Biochemist: Which surface does this 94-residue minibinder cover on its target, a bacterial transcriptional coactivator p15 (PC4) C-terminal domain-containing protein?

The target sequence: MYSKLRINIKTCFRIGVEVTMAEIKFDIIKNIAVLSEGAKGWKREVNIISWNGRKPKIDIRDWDESHVKMGKGITLSSDELKQLKEVLDQINIDELDID

The starting binder: GLEDLLEIAKELVKILIPNSGDEPIRIIVEKTQELIKELENTKDLSIATFVKFAGRLYGLAAVVKERYPKDEDLVSKMEILMSRIEKAFEEEMN

Predicted starting complex, target first:
């Protein structure tokens, strides 16, 4: 029993990873913009994405060239996007002391 | 035991909730909360049930680590949780 279960620990954990990866799907509905390009072909993009078949949202994150790997990002609802647009419309970026 | 897995799952939610503006992380939080409910309600203390829950929890933490390799703080926290799951698994089998 114990030797069989020790072999199964690797299989158990590998299956858990494979199942979880398959349970998080995305569909890039539209590429809105590339904001910047980073190292090794990574790009910071604004996209419309449907996650797990859910209603599409605006998504801002870094992607590799093939759109297989991603960085951590932020997903905005329609209402959040409206608020962001209104805030940005009121800002004079040239007057900000930012990088 | 299952109590160890429950404690780890609750910690995973605590770590991930601040990143819920990231939709894949929100989905992982939701799946972890579903797992927590199942752990709280299960009466089956068999090794088979433990193995099933351990694999699911490990998968949730490991996917965060794999999907966000540039977030060193998050990766480190996931590695700690994954190690705790492995230890709990070893203790249950021994």
């Amino acid at each position: 029993m114990y030797s069989k279960l020790r072999i199964n620990i690797k299989t158990c954990f590998r299956i858990g990873v494979e199942v979880t990866m398959a349970e998080i799907k995305f569909d890039i509905i539209k590429n809105i913009a590339v904001l910047s390009e980073g190292a090794k072909g990574w790009k910071r993009e604004v996209n419309i994405i449907s996650w797990n078949g859910r209603k599409p949202k605006i998504d801002i994150r870094d992607w590799d060239e093939s759109h297989v790997k991603m960085g951590k990002g932020i997903t905005l609802s329609s209402d959040e996007l409206k608020q962001l647009k209104e805030v940005l419309d009121q800002i004079n970026i040239d007057e900000l002391d930012i990088d | 035991g299952l109590e160890d897995l429950l404690e780890i799952a609750k910690e995973l939610v605590k770590i991930l909730i601040p990143n819920s503006g990231d939709e894949p992380i929100r989905i992982i939080v939701e799946k972890t909360q579903e797992l927590i409910k199942e752990l709280e309600n299960t009466k089956d203390l068999s090794i088979a049930t433990f193995v099933k829950f351990a694999g699911r929890l490990y998968g949730l933490a490991a996917v965060v680590k794999e999907r966000y390799p540039k977030d060193e703080d998050l990766v480190s926290k996931m590695e700690i949780l994954m190690s705790r799951i492995e230890k709990a698994f070893e203790e249950e089998m021994n």

Structural biologist: It covers a largely nonpolar helix, including target Phe13, Val17 and Met21, and a region of strands and loops where target Trp51 lies among lysines and arginines. All structures and effects on binding here are computed predictions, not measurements. Each trial alters the parent, meaning the best design so far.

Biochemist: In which direction does methionine in place of binder Glu66 push binding?

Structural biologist: Nowhere much, by prediction, so the parent stays. In helix 3, the glutamate only grazes target Met21, while methionine rests against target Val17. That nonpolar contact alone brings no clear gain.

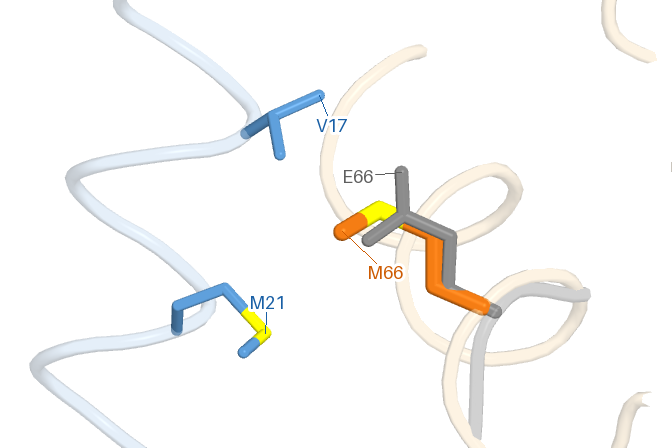
Methionine in place of Glu66, near target Val17 and Met21, with the old side chain gray, the new one orange and target residues blue. Here and below, any dashes link polar atoms that lie close in one sampled model; the text counts only contacts that most of the models share.

Biochemist: With valine in place of Asn19, does the binder become less sticky?

Structural biologist: No, it is predicted to be stickier, and this becomes the parent. The loop asparagine hydrogen-bonds to target Lys72, whereas valine finds no lasting partner. Binder Ile25 and Ile27 also lose contacts, so the interface doesn't explain the gain.

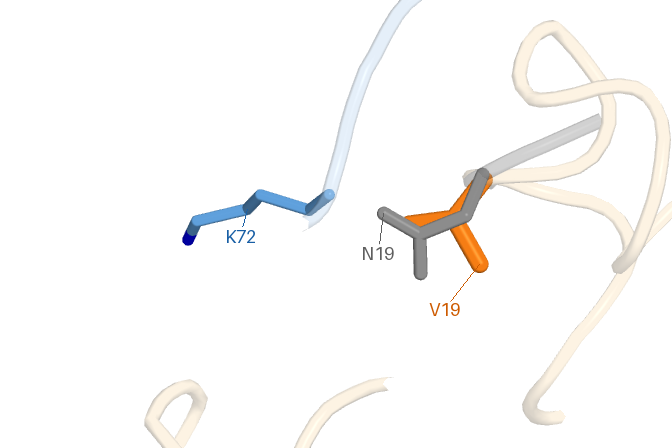
Valine in place of Asn19, with target Lys72.

Biochemist: Leucine in place of binder Val63 would impair recognition. True?

Structural biologist: True, predicted recognition suffers badly. Both side chains sit against target Thr20 and Met21 from helix 3, and binder Leu60 now reaches that threonine too. Leucine's shape may fit poorly, though the contacts show no clear cause.

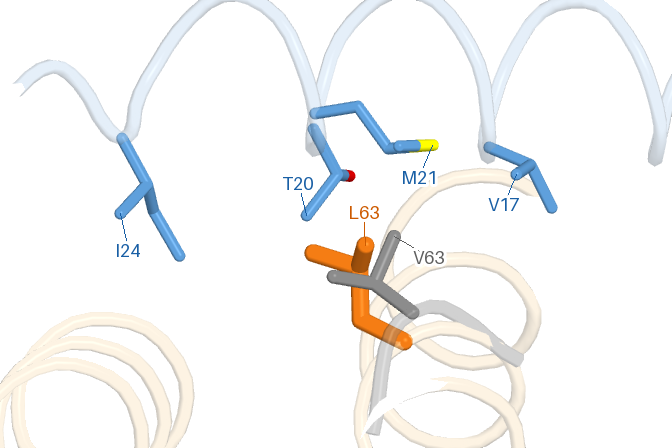
Leucine in place of Val63, with target Val17, Thr20, Met21 and Ile24.

Biochemist: Which way does alanine in place of binder Gly59 move binding?

Structural biologist: Sharply downward, in the prediction. This helix 3 glycine skims target Gly16, Val17 and Thr20. Alanine presses on all three, while binder Lys31, Val51 and Ile85 lose their packing along the target helix. The added methyl probably wedges the helices apart.

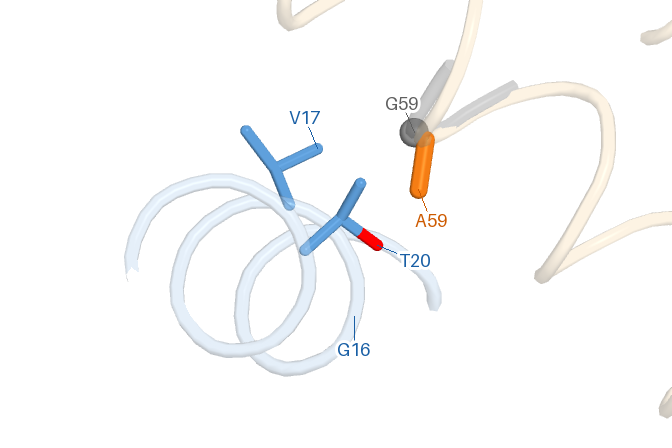
Alanine in place of Gly59, with target Gly16, Val17 and Thr20.

Biochemist: Does asparagine in place of Val63 loosen the binder's grip?

Structural biologist: Yes, the modelled grip is weaker. Asparagine keeps target Met21 but lets go of target Thr20, and two salt bridges disappear elsewhere, despite new hydrogen bonds. A polar amide may be a poor match for this mostly nonpolar patch.

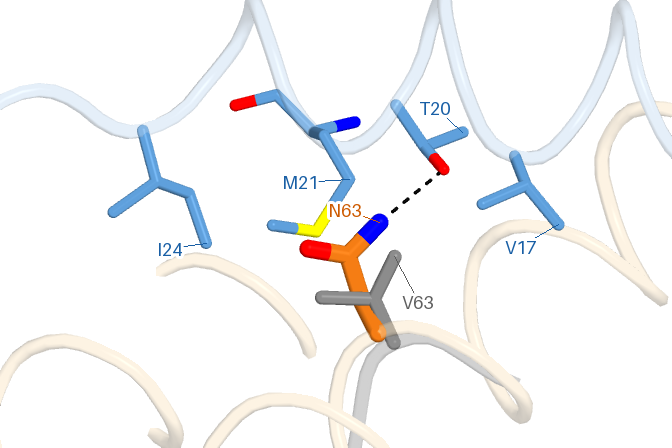
Asparagine in place of Val63, with target Val17, Thr20, Met21 and Ile24.

Biochemist: Is it true that tyrosine in place of binder Glu86 would harm recognition?

Structural biologist: No, computed recognition holds steady. From helix 4, tyrosine keeps the glutamate's contact with target Phe13 and adds target Ile9, without evident benefit.

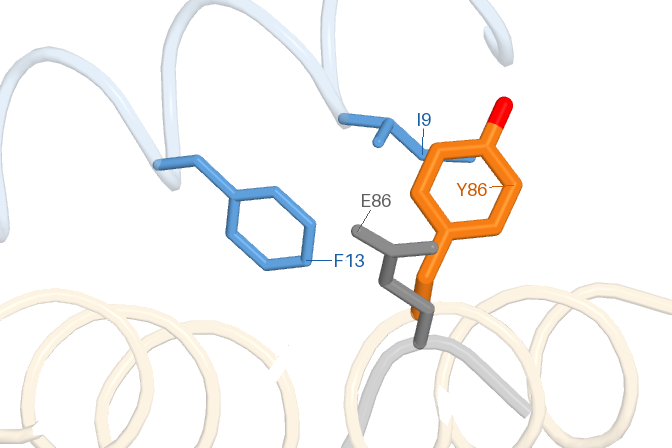
Tyrosine in place of Glu86, with target Ile9 and Phe13.

Biochemist: Where does binding go with glutamate in place of binder Pro24 and methionine in place of both Gly55 and Val63?

Structural biologist: It is predicted to stay put, so none is kept. In helix 2, glutamate retains target Trp51 and trades target Arg61 for Ile24 and Met70. In helix 3, Met55 meets target Cys12 and Ile15, and Met63 adds target Ile24. Gains and losses could be cancelling.

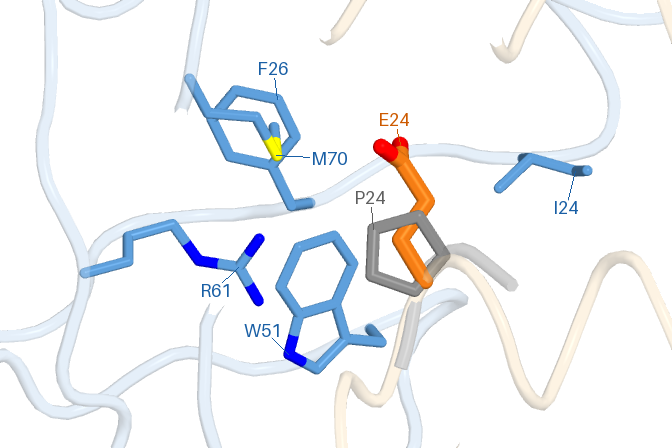
Glutamate in place of Pro24, with target Ile24, Trp51, Arg61 and Met70.

Biochemist: Is the binder less sticky with asparagine in place of Ala62?

Structural biologist: Yes, far less, by prediction. The helix 3 alanine hardly reaches target Val17, while asparagine lies against it. The likely cost is burying a polar group beside a side chain that offers no hydrogen bonds.

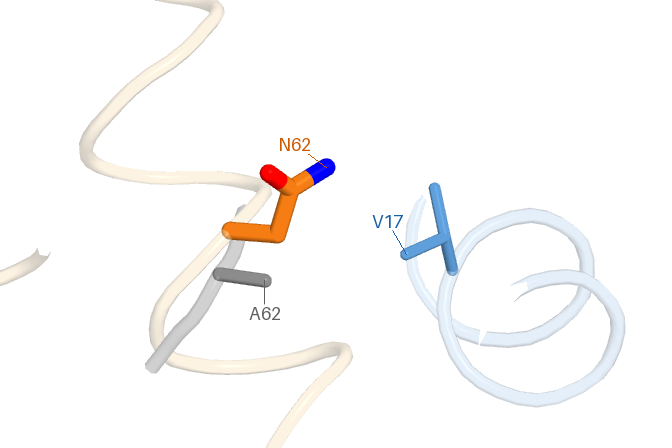
Asparagine in place of Ala62, with target Val17.

Biochemist: Arginine in place of binder Tyr68 would weaken recognition. Is that so?

Structural biologist: No, expected recognition is about the same. Both loop residues lie on target Gly71 and Lys72. Arginine adds target Met70 but brings positive charge near target Arg61, and binder Gly21 loses its backbone hydrogen bond to target Thr75, perhaps offsetting the gain.

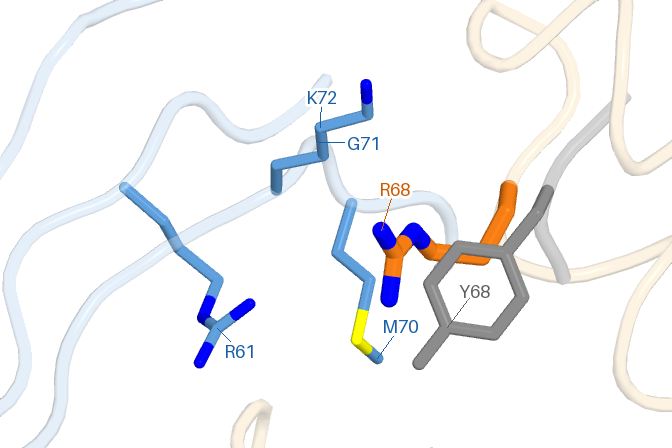
Arginine in place of Tyr68, with target Arg61, Met70, Gly71 and Lys72.

Biochemist: How does phenylalanine in place of binder Arg26 shift binding?

Structural biologist: Hardly at all, as modelled. It removes a helix 2 positive charge near target Lys57, but the ring only brushes target Arg54. That repulsion seems to cost little.

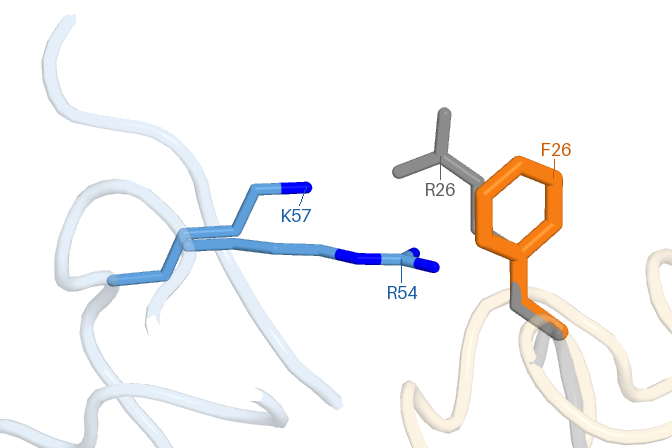
Phenylalanine in place of Arg26, with target Arg54 and Lys57.

Biochemist: With threonine in place of Gly55, does the binder hold less tightly?

Structural biologist: No, its predicted hold is similar. Like glycine, threonine only skims target Cys12, Phe13 and Gly16, while binder Val51 slips off that cysteine. There appears to be room for a side chain here.

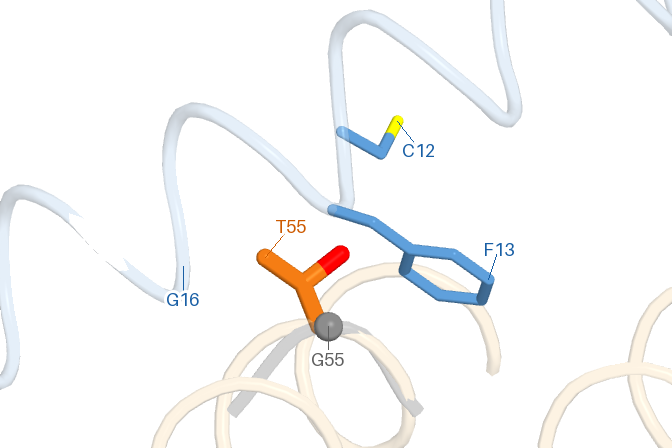
Threonine in place of Gly55, with target Cys12, Phe13 and Gly16.

Biochemist: Asparagine in place of binder Asp22 would impair recognition. True?

Structural biologist: True, predicted recognition declines. The loop aspartate forms a salt bridge with target Arg61, which neutral asparagine cannot. The hydrogen bond to target Gly73 survives and others rearrange, but binder Glu23 loses its salt bridge to target Lys57. The charge probably helps position this whole segment.

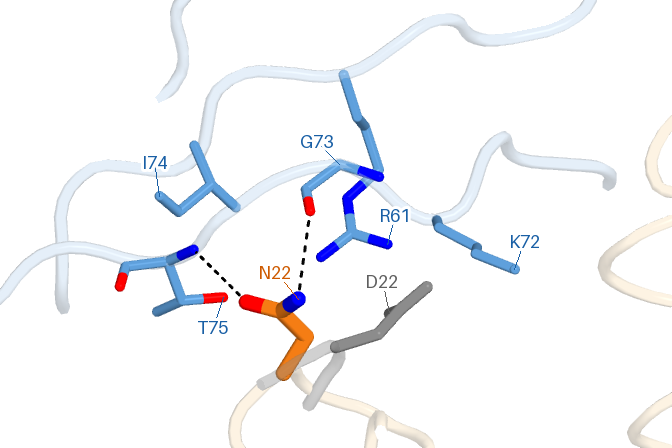
Asparagine in place of Asp22, with target Arg61, Gly73 and Thr75.

Biochemist: In which direction does methionine in place of binder Pro24 push binding?

Structural biologist: Upward, by prediction, and it joins Val19 in the parent. Proline touches target Trp51 and Arg61; methionine reaches target Ile24, Phe26, Trp51 and Met70. Its flexible, nonpolar chain plausibly fills this hydrophobic cluster, outweighing two salt bridges lost elsewhere.

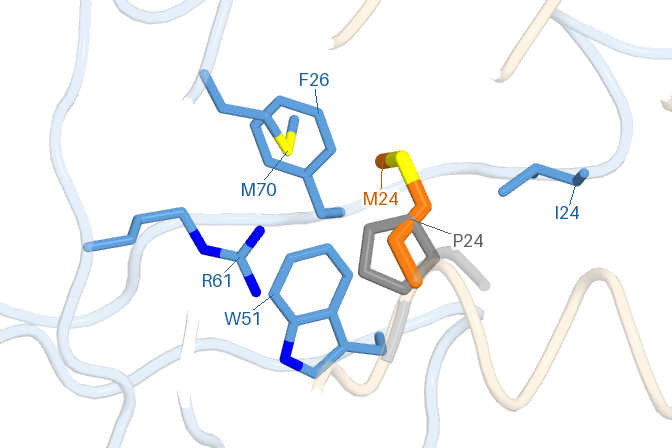
Methionine in place of Pro24, with target Ile24, Phe26, Trp51, Arg61 and Met70.

Biochemist: Is the binder less sticky with proline in place of Gly55, leucine in place of Arg67 and arginine in place of Lys70?

Structural biologist: No, about equally sticky in the prediction, so the parent stands. Proline meets target Cys12. In helix 3, leucine loses the hydrogen bond to target Val68 but keeps the backbone pairing with target Met70. The loop arginine stays on target Trp42 and adds a salt bridge to target Asp62.

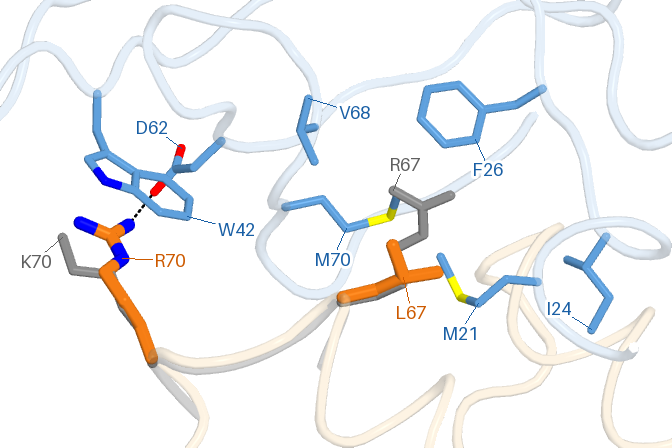
Leucine in place of Arg67 and arginine in place of Lys70, with target Trp42, Asp62, Val68 and Met70.

Biochemist: Aspartate in place of both binder Glu23 and Glu66, with asparagine in place of Phe89, would hurt recognition. True?

Structural biologist: Not true; computed recognition is level, and none carries forward. In helix 2, Asp23 preserves the salt bridge to target Lys57, while Asp66 gains one to target Lys69. In helix 4, Asn89 keeps target Ile9 and Phe13 but loses Cys12. Their separate effects remain unknown.

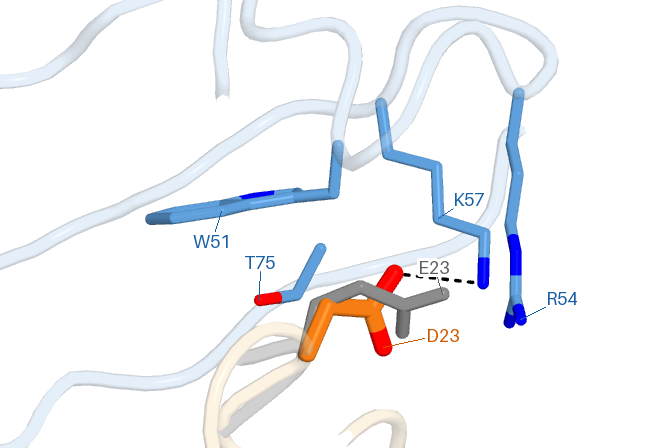
Aspartate in place of binder Glu23, with target Trp51, Arg54, Lys57 and Thr75.

Biochemist: Which way does binding move with methionine in place of both binder Lys31 and Glu66, and alanine in place of Gly55?

Structural biologist: Predicted binding rises, and all three enter the parent. In helix 2, Met31 lies against target Glu23 and Ile24, as lysine does, and Ala55 still makes only glancing contact. Met66 exchanges a backbone hydrogen bond to target Lys69 for packing against target Val17 and Met21. Extra nonpolar coverage may help, but Met66 alone is neutral in an earlier parent, and no single replacement can take the credit.

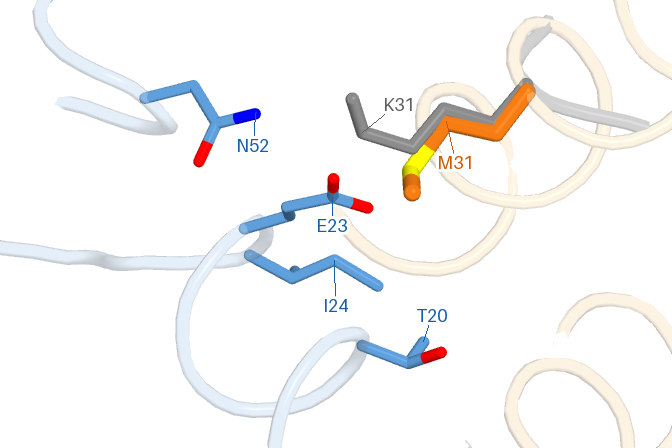
Methionine in place of Lys31, with target Thr20, Glu23, Ile24 and Asn52.

Biochemist: Does the binder lose grip with lysine in place of Arg26, serine in place of Ala54 and glutamine in place of Lys70?

Structural biologist: No, the expected grip is much the same, and the parent stays. Lysine leaves a positive charge near target Lys57, serine in helix 3 scarcely reaches target Phe13, and glutamine still rests on target Trp42. Each largely repeats its predecessor's role.

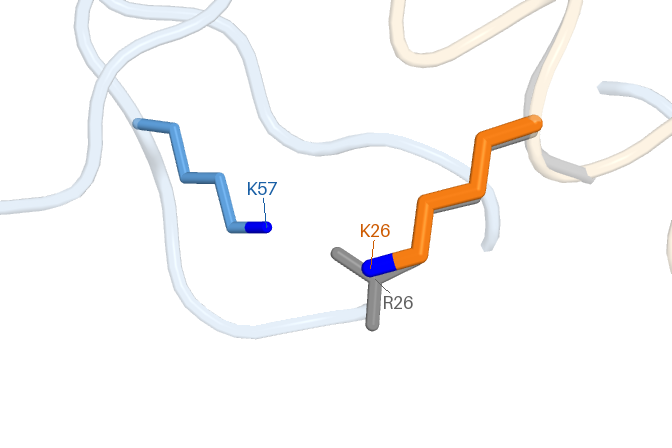
Lysine in place of Arg26, with target Lys57.

Biochemist: Methionine in place of binder Arg67 would impair recognition. Does that hold?

Structural biologist: No, modelled recognition stays steady, and the replacement isn't kept. Methionine gives up the hydrogen bond to target Val68 and the packing against target Phe26 and Met70, settling on target Met21. The backbone pairing with target Met70 persists, as with leucine, which may explain the tolerance.

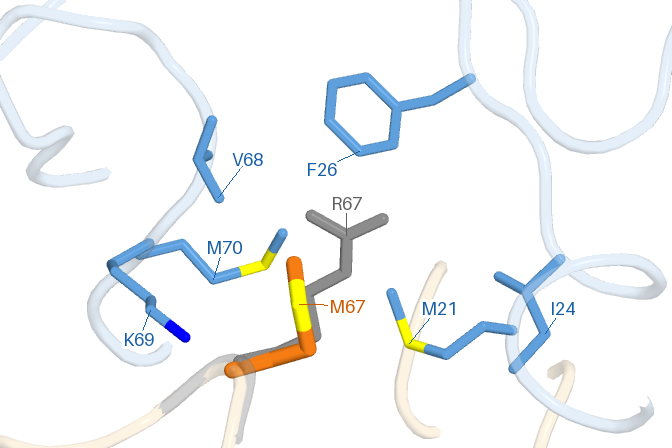
Methionine in place of Arg67, with target Met21, Phe26, Val68 and Met70.

Biochemist: Which design is best overall?

Structural biologist: The one carrying Val19, Met24, Met31, Ala55 and Met66. It is predicted to bind far better than the starting binder, with a confidently modelled interface.

Its sequence: GLEDLLEIAKELVKILIPVSGDEMIRIIVEMTQELIKELENTKDLSIATFVKFAARLYGLAAVVKMRYPKDEDLVSKMEILMSRIEKAFEEEMN

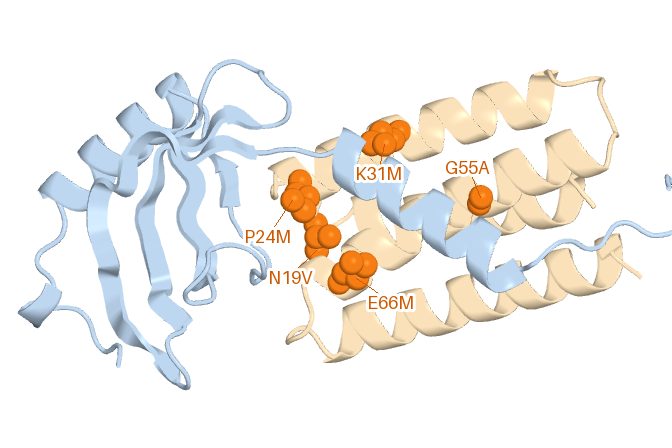
The final complex, with the target pale blue, the binder pale orange and side chains that differ from the start as orange spheres.

Biochemist: What does this target want from a binder?

Structural biologist: The predictions favor a long, nonpolar side chain at binder position 24, reaching the cluster around target Trp51. Beside it, they favor acidic residues at 22 and 23, facing target Arg61 and Lys57. Valine is preferred to asparagine at 19, for unclear reasons.

Along the target helix, binder Tyr58, Val63 and Phe89 supply packing, and methionines at 31 and 66 are favored as a set with alanine at 55. Binder position 67 pairs with target Met70 through its backbone and accepts different side chains, as do 26, 55 and 70.

The predictions argue against neutralizing binder Asp22, enlarging Gly59, putting asparagine at 62, or putting leucine or asparagine at 63. Where the helices meet closely, they favor glycine at 59, alanine at 62 and valine at 63, even when a larger residue offers more contact.